# Changes to a nanobody directed at a Clostridium perfringens FHA domain

A loop phenylalanine stood out as the only aromatic residue in the largely polar site considered here, on the FHA domain-containing protein of Clostridium perfringens. The binder was a 126-residue nanobody. All structures and binding outcomes were predicted from modelled complexes, and none was measured.

Target sequence: MSREVRICELCGTVNEPNNSECCNINCGEDLAFVSITVIEDEEVPGNQEENNIKEDSLSNINCASNIDNQHLTENFIRKRTMVLASKSIRNKVDGKSIEIPFEGCILGRDGDVEVEYFQQFPFISNSHASFEYNCDELMIKDEGSTNGTKVNGEKLIPGKALAINEGDAIRLANIEFIVE

Starting nanobody: QVQLQESGGGLVQAGGSLRLSCAASGGSLSLDAVAWFRQAPGKAREFAAGINDEDGVIDYEDSVKGRFTISRDNAKNTMYLQMNSLKPEDTAVYYCAADSWIPAEILRDEEFYAYWGKGTQVTVSS

Numbering ran sequentially along each chain. The target's site comprised Lys150 and Arg171 in strands, and Phe123, Thr146, Asn147, Gly148, Gly153, Glu154, Lys155, Ala173 and Asn174 in loops. The nanobody met it through CDR1 Leu29, which rested on Gly153 and Glu154, and through CDR3, where every change lay. Each candidate was built from and compared with the template, the best design at that point.

## A114E

With A114E, the nanobody was predicted to fall far short of the template. Its Ala114 had only grazed target Arg171, and the glutamate variant could not be placed reliably. An acid beside an arginine might seem favorable, but there may have been too little room for the longer side chain.

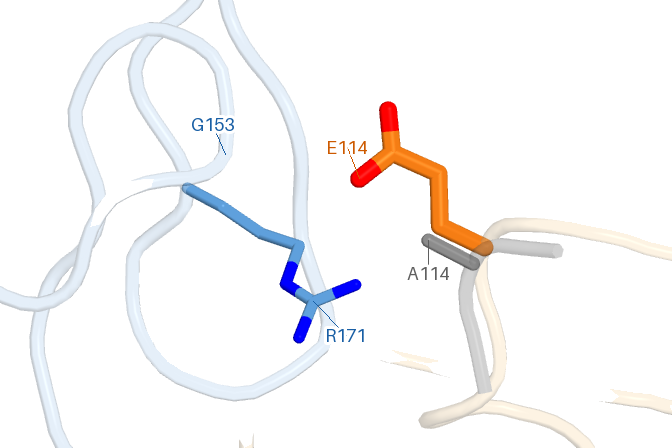
A114E near target Gly153 and Arg171, with the old side chain in gray, the new one in orange and target residues in blue. These views use one predicted model apiece and draw its polar contacts as dashes; only those that persist from model to model count as bonds in the text.

## F112D

The F112D complex was computed to be much weaker than the template's. Binder Phe112 had lain against target Phe123, Asn147, Ala173 and Asn174, while its backbone hydrogen-bonded to Arg171. Aspartate gave no dependable binding geometry, probably because a small, charged group could not replace the ring's broad surface.

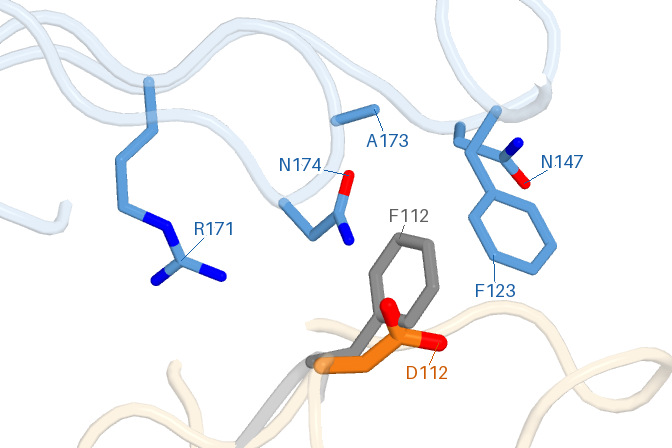
F112D, placed on the template's pose, with target Phe123, Asn147, Arg171, Ala173 and Asn174.

## S100I

S100I was predicted to be strongly destabilizing for binding. Binder Ser100 had hydrogen-bonded to the backbone of target Gly153, and the variant's orientation was uncertain. Isoleucine added bulk and lacked a hydroxyl, which plausibly made it a poor partner for an exposed peptide group.

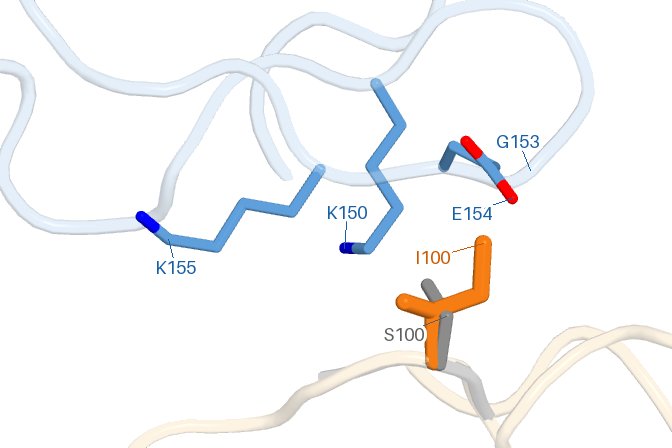
S100I, placed on the template's pose, with target Lys150, Gly153, Glu154 and Lys155.

## D99W+E111W

D99W+E111W left the template as by far the better predicted binder. Binder Asp99 had formed salt bridges with target Lys150 and Arg171, and Glu111 a hydrogen bond with Asn174. Exchanging both acids for large rings produced no trustworthy model of the complex, and this candidate could not apportion the loss between them.

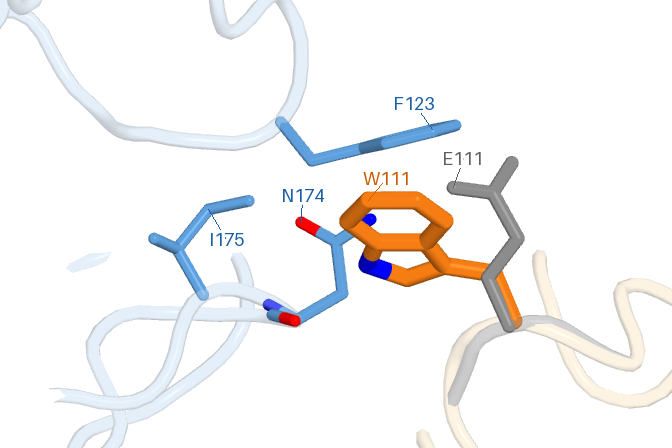
E111W, placed on the template's pose, with target Phe123, Asn174 and Ile175.

## W101Q

The W101Q variant was expected to bind much less tightly than the template. Binder Trp101 had rested against target Asn147 and Lys155, with a backbone hydrogen bond to Lys150. Glutamine could in principle have kept that bond, so the lack of a well-defined complex suggested that the indole surface itself mattered.

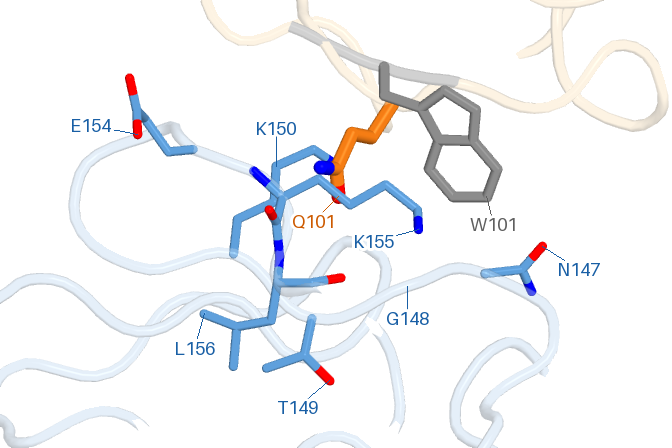
W101Q, placed on the template's pose, with target Asn147, Gly148, Lys150 and Lys155.

## I106Q

I106Q was predicted to stabilize binding. Binder Ile106 had touched target Asn147, whereas Gln106 lay against Phe123. The longer, more flexible side chain may have reached the aromatic ring more easily than the branched isoleucine. This candidate became the template.

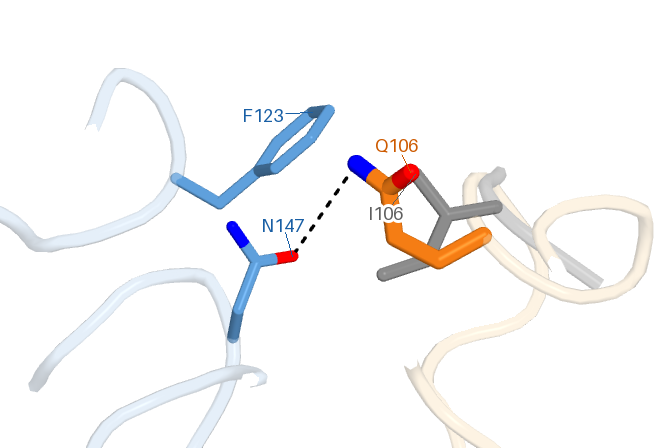
I106Q with target Phe123 and Asn147.

## E111T

With E111T, the nanobody far outperformed the template in predicted binding. Binder Glu111 and Thr111 both touched and hydrogen-bonded to target Asn174, so the contacts did not explain the gain. Threonine may have made the same bond at a lower cost in lost flexibility and in shedding water. The template now carried I106Q+E111T.

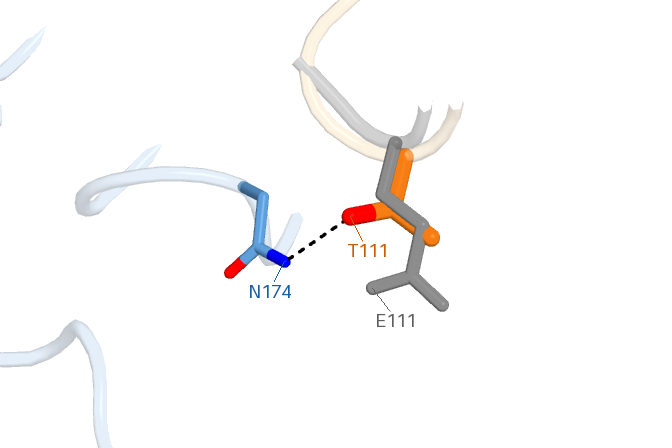
E111T with target Asn174.

## P103Y+F112Y

The modelled P103Y+F112Y complex was much weaker than the template's. Binder Pro103 had contacted target Asn147, which Phe112 also touched along with Phe123, Ala173 and Asn174. The variant's placement was unreliable. Two enlarged side chains might have crowded this patch, although their effects were not separated here.

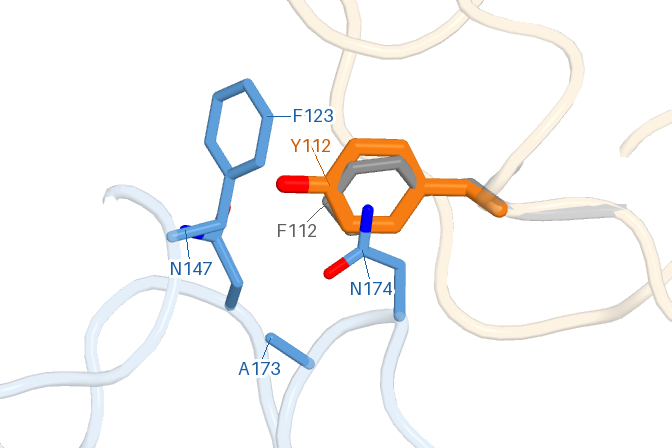
F112Y, placed on the template's pose, with target Phe123, Asn147, Ala173 and Asn174.

## D99W

D99W alone was computed to be severely destabilizing for binding, and the complex was poorly defined. Tryptophan could not reproduce the salt bridges from binder Asp99 to target Lys150 and Arg171. This change might therefore have sufficed for the earlier D99W+E111W result, leaving the effect of Trp111 unknown.

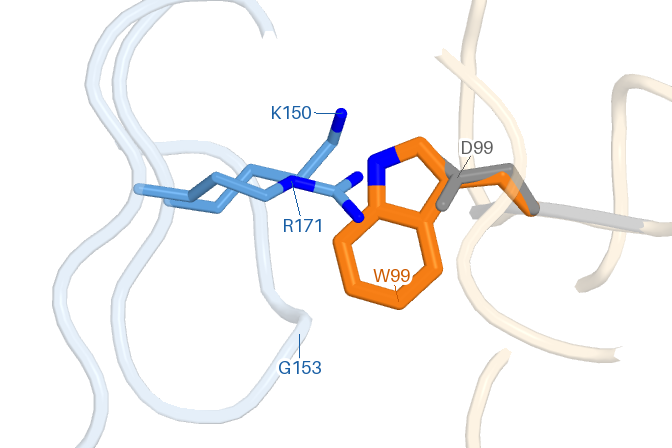
D99W, placed on the template's pose, with target Lys150, Gly153 and Arg171.

## S100Y

S100Y put the nanobody far behind the template as a predicted binder. Tyr100 leaned on target Gly153 without serine's hydrogen bond to its backbone, and binder Leu29 lost contact with that glycine. Binder Trp101 gained a contact with target Gly148, and Gln106 a hydrogen bond to Asn147, but these did not compensate. Together with S100I, this suggested a need for a small polar residue.

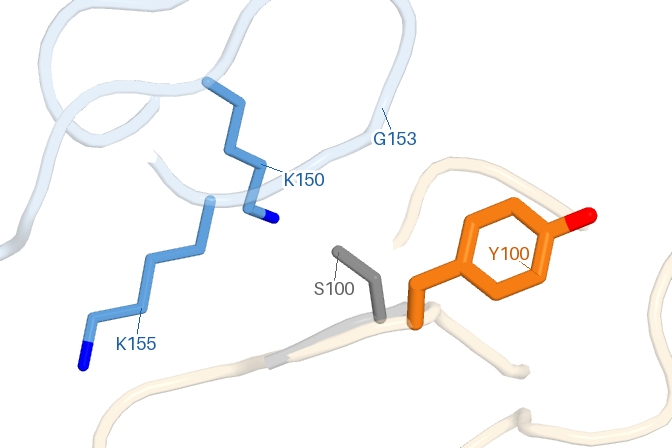
S100Y with target Lys150, Gly153 and Lys155.

## F112Y

The F112Y variant was predicted to bind far less tightly than the template, and its position on the target was unresolved. Only a hydroxyl had been added to the binder ring that met target Phe123, Asn147, Ala173 and Asn174. That group may have lacked room or a bonding partner. The earlier P103Y+F112Y result thus revealed little about Tyr103.

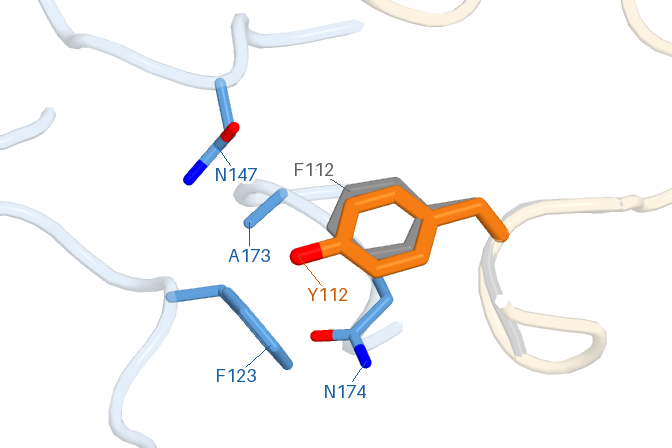
F112Y, placed on the template's pose, with target Phe123, Asn147, Ala173 and Asn174.

## F112L

F112L was strongly unfavorable for computed binding and yielded no credible arrangement of the two chains. Leucine kept the nonpolar character of binder Phe112 but was smaller and not flat. Hydrophobicity alone therefore seemed insufficient for the patch around target Phe123 and Ala173.

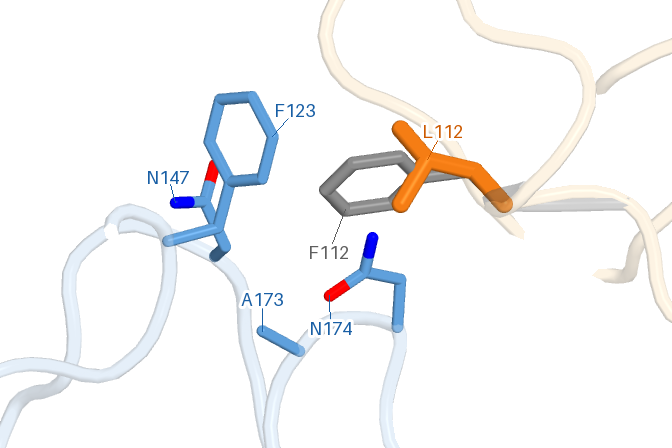
F112L, placed on the template's pose, with target Phe123, Asn147, Ala173 and Asn174.

## T111S+F112T

After T111S+F112T, the template remained much the stronger predicted binder. Both original binder residues had contacted target Asn174, Thr111 with a hydrogen bond, and the variant could not be positioned with confidence. Serine retained a hydroxyl, so removal of the neighboring ring was the likelier cause, though not isolated here.

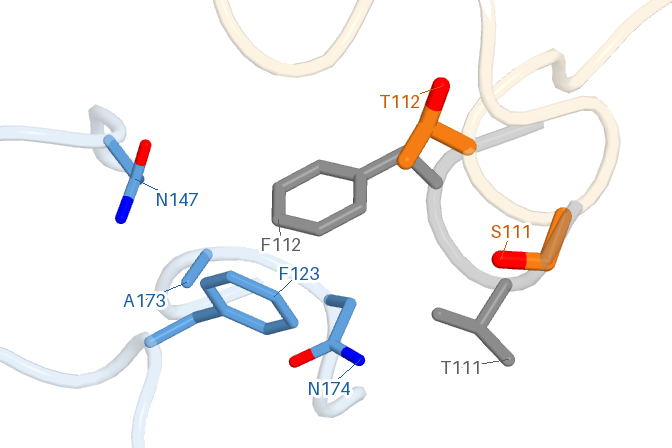
T111S+F112T with target Phe123, Asn147, Ala173 and Asn174.

## W101Y

The W101Y complex was predicted to be weaker than the template's. Binder Tyr101 kept the backbone hydrogen bond to target Lys150 and the contact with Lys155, but no longer reached Asn147. The penalty was smaller than with glutamine, consistent with a single ring replacing only part of the indole surface.

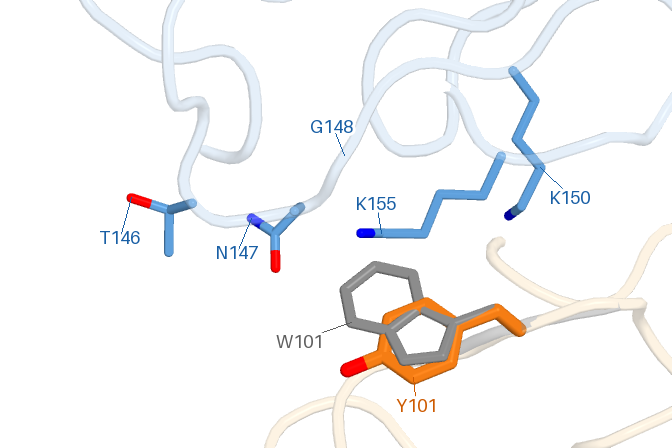
W101Y with target Thr146, Asn147, Gly148, Lys150 and Lys155.

## T111L

T111L was expected to destabilize binding greatly. Binder Leu111 still touched target Asn174 but could not hydrogen-bond to it as threonine had. That bond probably mattered, yet glutamate had also formed it, so the position appeared to favor a side chain that was both compact and polar.

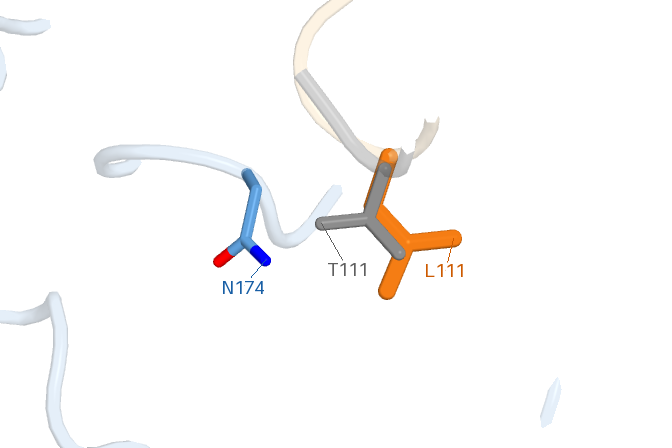
T111L with target Asn174.

## D99S

With D99S, predicted binding fell far below the template's, and the complex had no reliable geometry. Serine removed the binder's charge opposite target Lys150 and Arg171 without adding bulk. Since small and large neutral replacements both fared poorly, the lost salt bridges were the likely common cause.

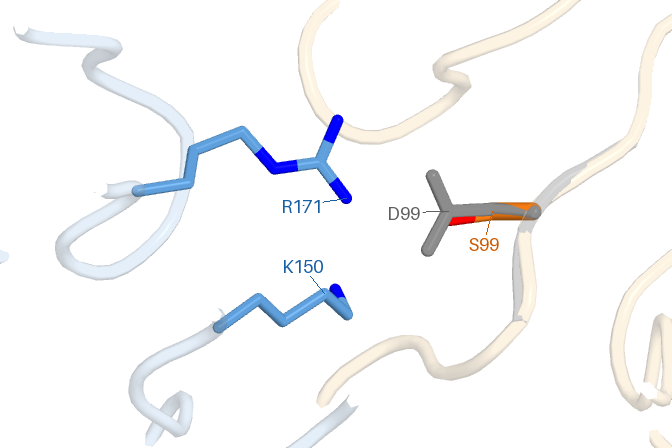
D99S, placed on the template's pose, with target Lys150 and Arg171.

## F112T

The F112T variant was computed to bind much more weakly than the template, again in an uncertain orientation. Threonine was presumably too small to span target Phe123, Asn147, Ala173 and Asn174 as binder Phe112 had. This change alone could account for the T111S+F112T result, so Ser111 remained unassessed.

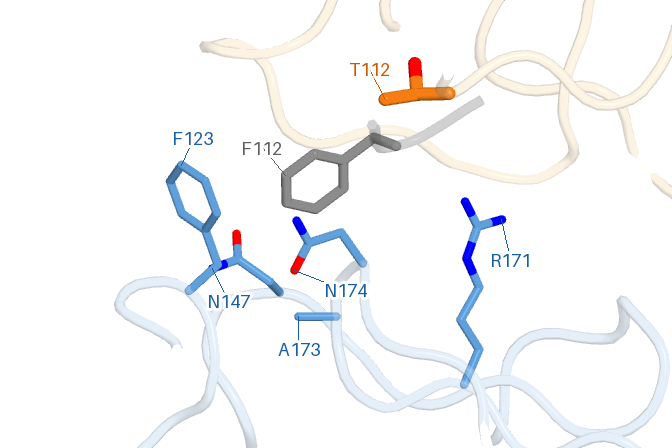
F112T with target Phe123, Asn147, Arg171, Ala173 and Asn174.

## P103A+Q106M

P103A+Q106M was favorable for predicted binding. Binder Pro103 had rested on target Asn147, whereas Ala103 only brushed Thr146 and Asn147. Met106 kept glutamine's contact with target Phe123. A flexible thioether often suits an aromatic ring, and alanine may have relaxed the loop, but neither change could be credited separately. Both entered the template.

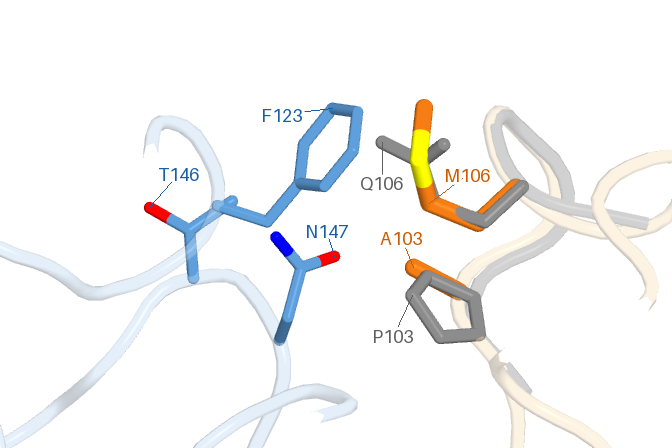
P103A+Q106M with target Phe123, Thr146 and Asn147.

## The resulting design and the preferences of the site

The best design overall differed from the start by P103A+I106M+E111T. It was predicted to bind far better than the starting nanobody, with a confidently modelled interface.

Final nanobody: QVQLQESGGGLVQAGGSLRLSCAASGGSLSLDAVAWFRQAPGKAREFAAGINDEDGVIDYEDSVKGRFTISRDNAKNTMYLQMNSLKPEDTAVYYCAADSWIAAEMLRDETFYAYWGKGTQVTVSS

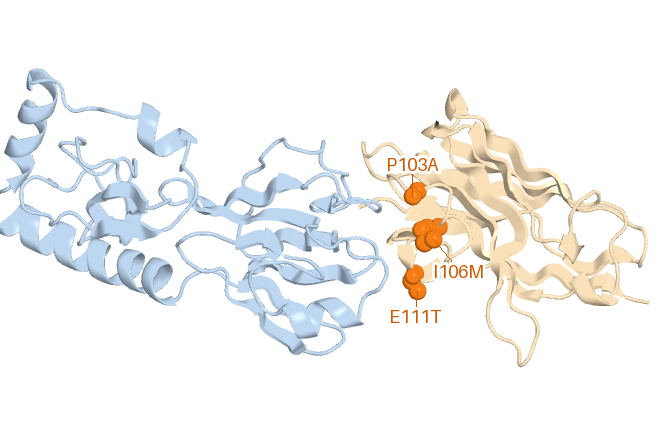
The whole final complex, with the target in pale blue, the nanobody in pale orange and the side chains that differ from the start as orange spheres.

The predictions favored keeping four CDR3 residues. Asp99 supplied a negative charge for target Lys150 and Arg171, and Ser100 a small hydrogen-bonding group for the Gly153 backbone. Trp101 offered a broad ring spanning target Asn147 and Lys155, while Phe112 covered Phe123, Asn147, Ala173 and Asn174. CDR1 Leu29 also contacted the target but was never varied.

Predicted gains came from a compact polar threonine at binder position 111, facing target Asn174, and from a long, unbranched side chain at 106 that reached Phe123, either glutamine or methionine, the latter tested only with Ala103. The models disfavored neutral residues at binder position 99, bulk at 100, smaller side chains at 101, leucine at 111, glutamate at 114 and every tested replacement of Phe112, even tyrosine.